A lone proline, set in the loop between a helix and a strand, marked the site addressed here on an HMA (heavy-metal-associated) domain-containing protein from Pseudomonadota. The binder was a nanobody of 123 residues. All structures and effects on binding described below were inferred by computation, and none was observed experimentally.

Target sequence: MASATIKVEGMTCGGCVKSIENAIQEQPGVQQVTASLNEGTVAVDFDTNVIQQTAIEQAIEKAGFDITA

Starting nanobody: QVQLQESGGGLVQPGGSLRLSCAASGDFDSINHMGWYRQAPGHQRELVAVKAKHGTAYYTESVKGRFTISRDNARKMVYLQMNSLKPEDTAVYYCNAQEWNREGGVLRATDYWGQGTQVTVSS

Residues are numbered sequentially along each chain, without an antibody numbering scheme. In the starting model, the nanobody's CDR3 lay along the target strand at Q31 to T34 and reached the helix at E21 and Q25. CDR1 met the end of that helix, while CDR2 and the framework touched the target's loop residues P28 and V50. Each substitution was made in the working design, the best obtained up to that point, and judged against it.

## Design 1: L107T

The CDR3 substitution L107T was predicted to be strongly deleterious. The leucine had packed against the target's E21 and Q25 while its backbone hydrogen-bonded to that of V33. With threonine, the complex could not be modelled reliably, perhaps because this shorter, more polar side chain could not span the gap to the helix. Leucine was retained.

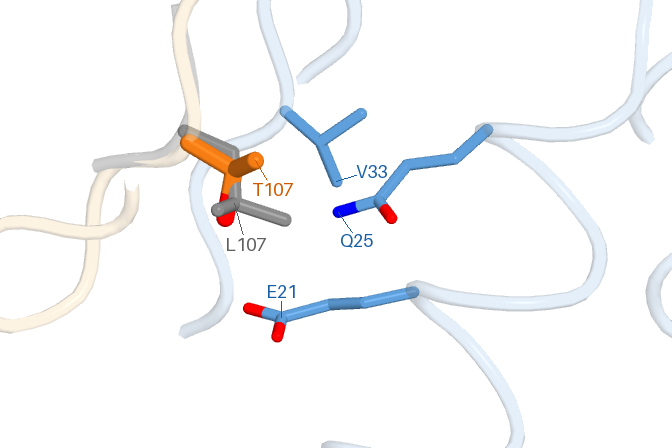
L107T beside the target's E21, Q25 and V33, with the old side chain in gray, the new one in orange and target residues in blue. These views use one predicted model apiece and draw its polar contacts as dashes; the text counts only contacts that most of the models share.

## Design 2: R108P

Predicted binding was far weaker with R108P, at the next CDR3 position. The arginine had hydrogen-bonded to the target's Q32, whereas the variant gave no dependable binding geometry. Proline cannot donate that bond and may also have distorted the backbone lying along the target strand. It was discarded.

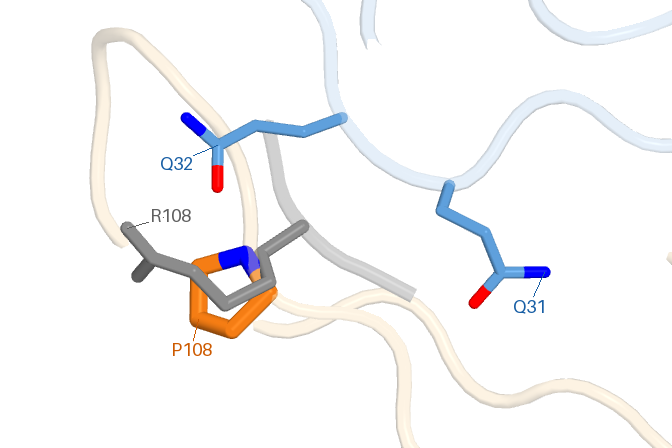
R108P, overlaid on the earlier design's pose, near the target's Q31 and Q32.

## Design 3: W100F

W100F, also in CDR3, was predicted to be neutral. Tryptophan had covered the target's Q25 and V30 to V33, while phenylalanine kept only Q25 and V30. An aromatic ring on that smaller patch apparently sufficed, although the working design kept its tryptophan.

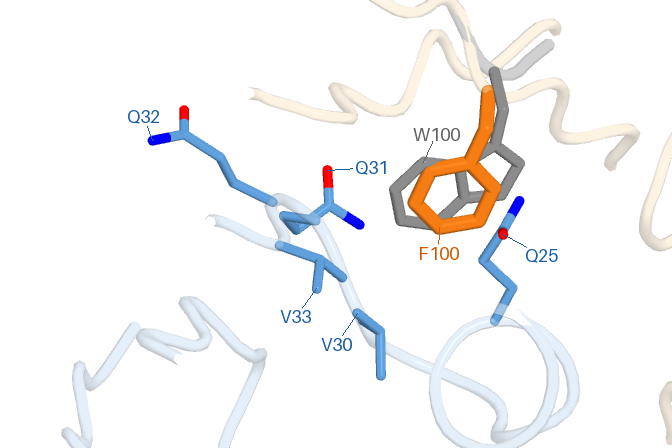
W100F against the target's Q25, V30, Q31, Q32 and V33.

## Design 4: A52S

In CDR2, A52S was predicted to strengthen binding greatly. Alanine had only grazed the target's E26, but serine hydrogen-bonded to it, and the nanobody's T56 gained a bond to the same residue. Hydroxyl groups are good donors to a carboxylate, and this one probably helped to anchor the loop while adding little bulk. The variant became the working design.

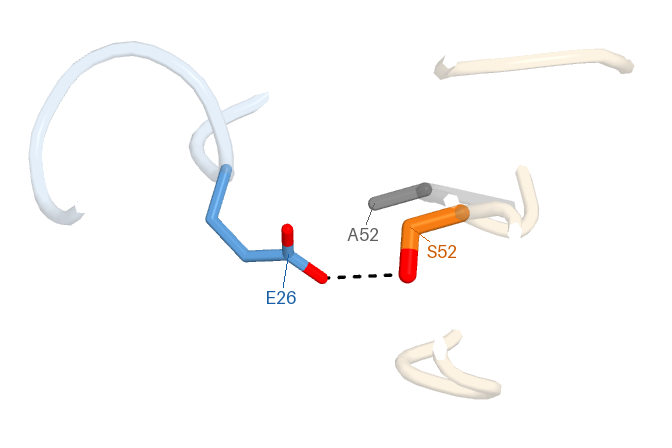
A52S next to the target's E26.

## Design 5: L107H

L107H was predicted to destabilize the complex severely. Histidine kept the backbone bond to the target's V33 and added hydrogen bonds to E21 and Q25, but no longer packed on Q25. Elsewhere, the nanobody's R102 lost its salt bridge to the target's E21, and its N32 lost a bond to the Q25 backbone. Together with the threonine result, this suggested that leucine's nonpolar fit mattered more than added polar contacts, and leucine stayed.

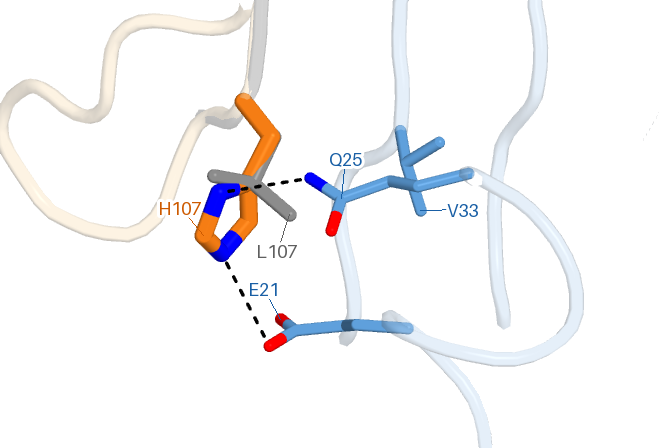
L107H among the target's E21, Q25 and V33.

## Design 6: H54R

The CDR2 substitution H54R left predicted binding essentially unchanged. Arginine packed against the target's E26, which histidine had only brushed, and the nanobody's Y58 gained a hydrogen bond to the target's Q27. Despite the opposite charges, no salt bridge to E26 appeared. The substitution was not adopted.

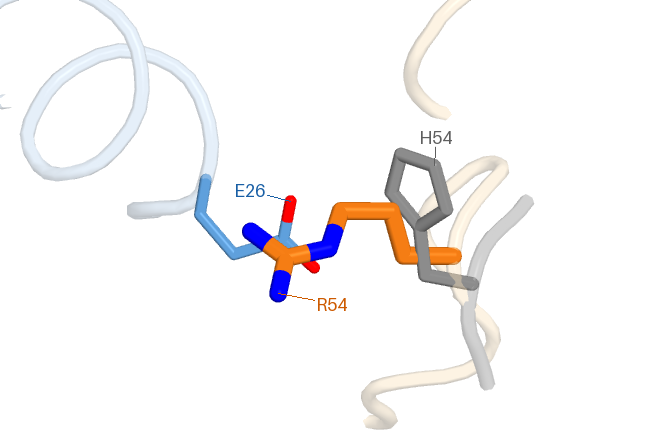
H54R beside the target's E26.

## Design 7: H33D

A large loss of predicted binding followed H33D in CDR1. Histidine had packed on the target's E26 and hydrogen-bonded to its backbone, but the aspartate variant could not be placed with confidence. A carboxylate would plausibly be repelled by the glutamate and by backbone carbonyls at the helix end. Histidine was kept.

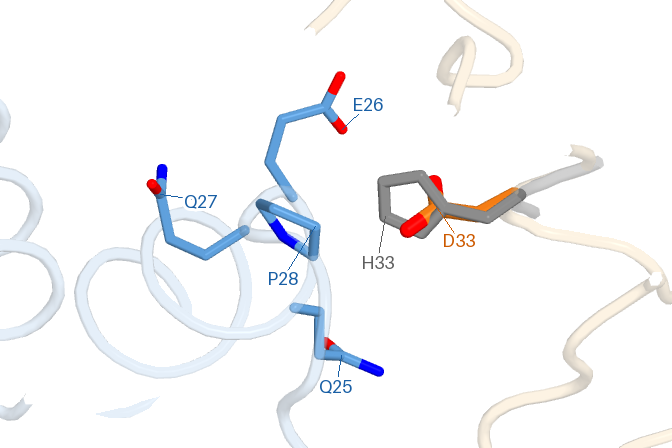
H33D, overlaid on the earlier design's pose, near the target's Q25, E26, Q27 and P28.

## Design 8: A109R

A109R, in CDR3, was predicted to be beneficial. Like alanine, arginine packed on the target's Q31 and paired with it backbone to backbone, but it also bonded to the backbone of V30. The nanobody's Q98 lost its own bond there, while its Y58 gained packing on the target's V50. The long, charged side chain may have been a better partner for this stretch of backbone. The substitution was carried forward.

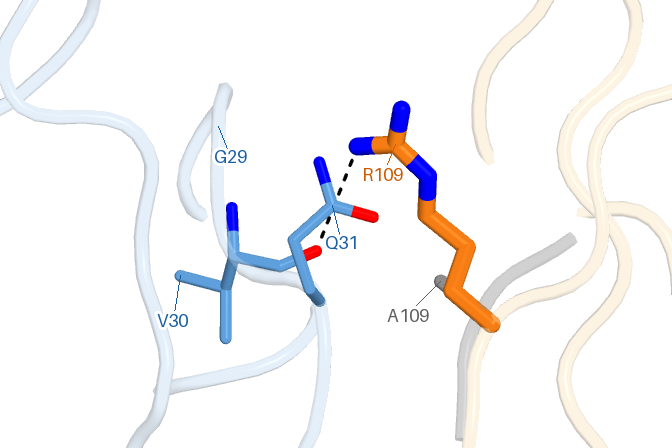
A109R alongside the target's G29, V30 and Q31.

## Design 9: Y58R

Y58R, in CDR2, was predicted to weaken binding considerably. Tyrosine had rested on both P28 and V50 of the target, whereas arginine retained only P28. The framework residue L47 also lost the target's V50, although the nanobody's own V50 gained contact with P28. A flexible, charged chain was probably a poor replacement for a ring across this nonpolar patch, and it was rejected.

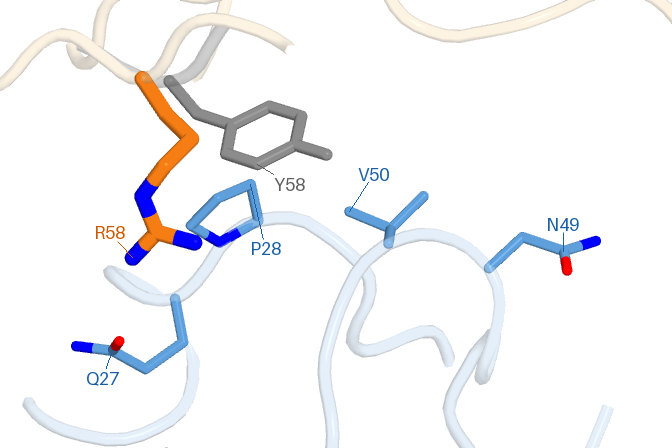
Y58R near the target's Q27, P28, N49 and V50.

## Design 10: H54L

H54L was predicted to be neutral. Leucine, like arginine before it, turned histidine's glancing contact with the target's E26 into closer packing. Since three dissimilar side chains fared alike, this CDR2 position seemed to contribute little, and the working design was unchanged.

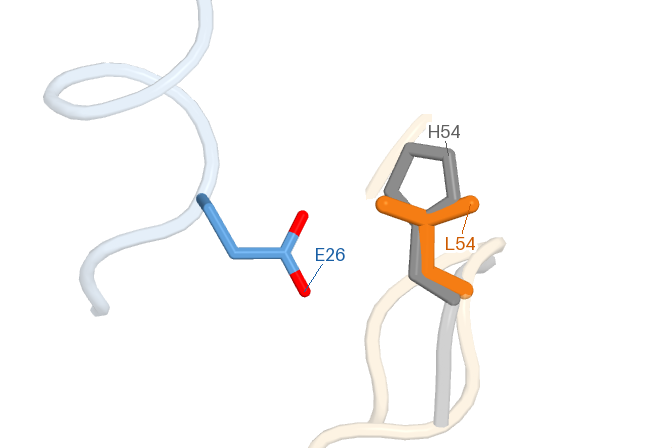
H54L beside the target's E26.

## Design 11: G105R

Predicted binding was stronger with G105R in CDR3. Glycine had made only marginal contact with the target's V33, T34 and A35. Arginine hydrogen-bonded to the A35 backbone and to S36, and its reach and multiple donors probably helped by extending the interface along the strand. This variant became the working design.

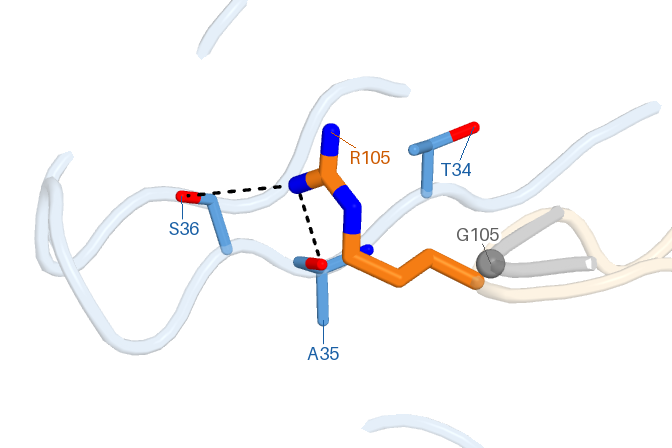
G105R along the target's T34, A35 and S36.

## Design 12: W100Q

W100Q was predicted to be highly deleterious. Of the tryptophan's contacts with the target's Q25 and V30 to V33, glutamine preserved only Q25. The tolerated phenylalanine had also held V30, which suggested that a nonpolar ring bridging Q25 and V30 was the important feature. Tryptophan remained.

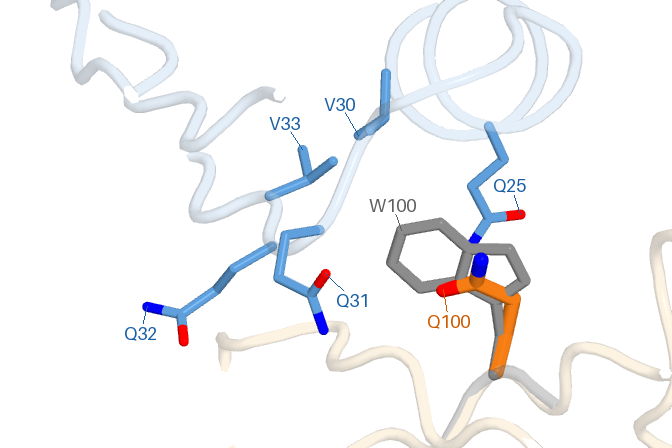
W100Q against the target's Q25, V30, Q31, Q32 and V33.

## Design 13: R109Q

R109Q was predicted to weaken binding. Glutamine reproduced arginine's contacts with the target's V30 and Q31, and the only loss was packing between the nanobody's W100 and the target's Q32. Phenylalanine had shed that contact without penalty, so the contacts did not readily explain the result. Arginine was retained, its advantage possibly lying in its charge or length.

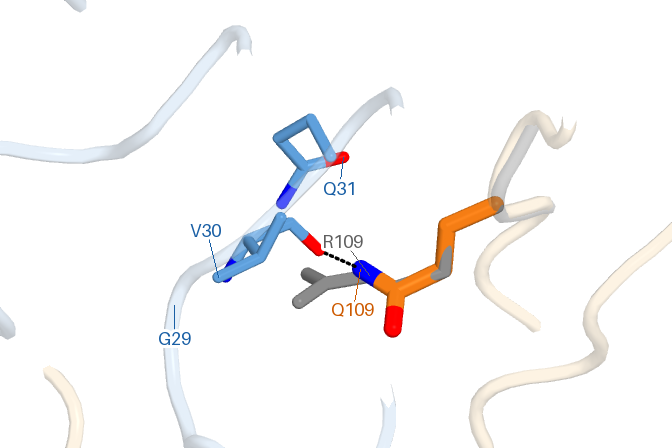
R109Q alongside the target's G29, V30 and Q31.

## Design 14: N32L

In CDR1, N32L made no appreciable difference to predicted binding. Asparagine's hydrogen bond to the backbone of the target's Q25 gave way to leucine packing on the same residue. The two interactions seemed to be of similar worth, and asparagine was kept.

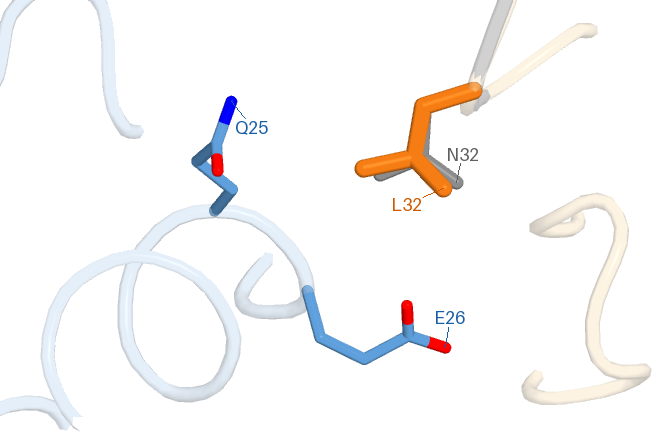
N32L near the target's Q25 and E26.

## Design 15: T56H

The predicted effect of T56H, in CDR2, was neutral. Histidine maintained threonine's hydrogen bond to the target's E26 and added packing against it. Either donor apparently served, with no clear return on the extra surface, so the substitution was not carried forward.

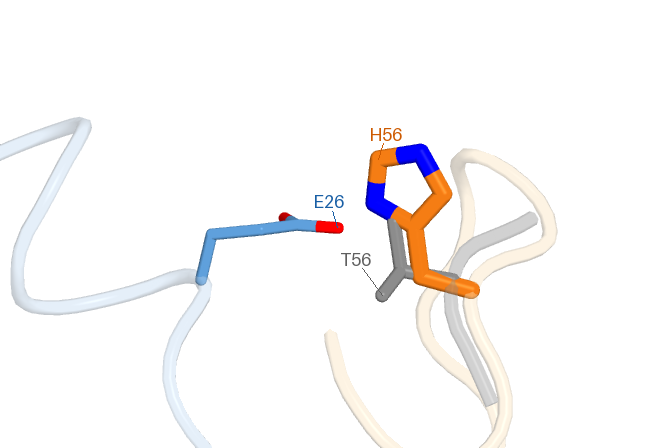
T56H next to the target's E26.

## Design 16: H33R

H33R was predicted to destabilize the complex. Arginine bonded to the backbones of the target's Q25 and E26 but gave up histidine's packing on E26. The nanobody's N32 lost its bond to Q25, and its S52 and T56 both lost theirs to E26. The longer side chain probably disturbed this network, despite a charge complementary to the glutamate. Histidine stayed.

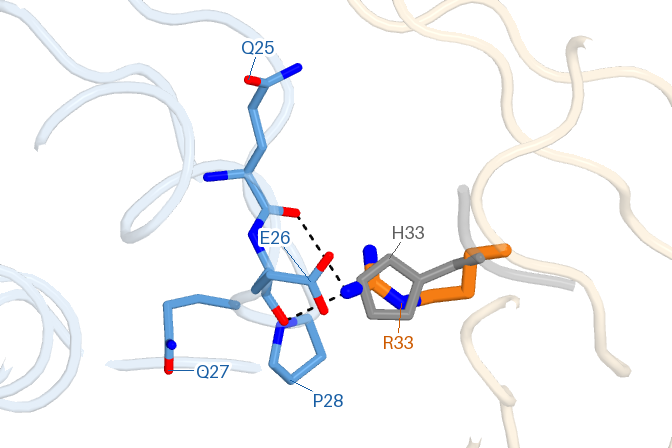
H33R near the target's Q25, E26, Q27 and P28.

## The resulting nanobody

The best design overall was Design 11, which combined A52S, A109R and G105R. Its interface was modelled with confidence, and its predicted binding was far stronger than that of the starting nanobody.

Final sequence: QVQLQESGGGLVQPGGSLRLSCAASGDFDSINHMGWYRQAPGHQRELVAVKSKHGTAYYTESVKGRFTISRDNARKMVYLQMNSLKPEDTAVYYCNAQEWNREGRVLRRTDYWGQGTQVTVSS

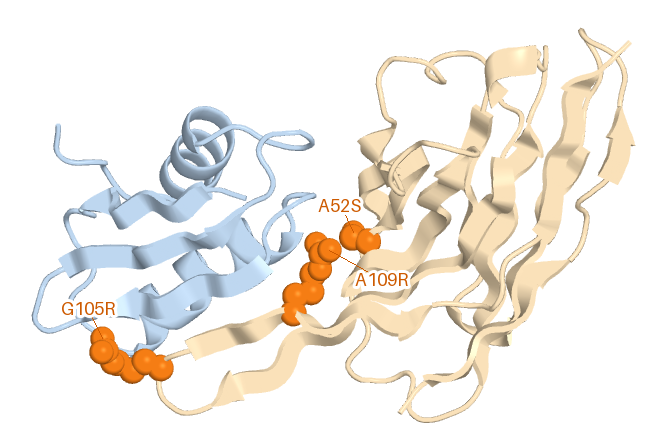
The final complex, with the target in pale blue, the nanobody in pale orange and the side chains that differ from the start as orange spheres.

Along the target strand, the predictions favored a CDR3 that paired its backbone with the target's Q31 and V33. They favored an aromatic ring at nanobody position 100, over the target's Q25 and V30, and leucine at 107, against the helix. Arginine was preferred at nanobody positions 105 and 109, where it reached target backbone at either end of the strand, and its replacement by proline at 108 was disfavored.

Around the target's E26, the predictions favored histidine at nanobody position 33, a small hydroxyl at 52 and a hydrogen-bond donor at 56, while positions 32 and 54 tolerated the alternatives tried. The target's P28 and V50 were better covered by tyrosine than by arginine at nanobody position 58. The substitutions predicted to be worth avoiding were polar replacements for the nanobody's W100 and L107, a charged one for Y58, and either charge at position 33. Added hydrogen bonds or positive charge were not favored when they came at the expense of existing packing and the neighboring bonds to the target's helix.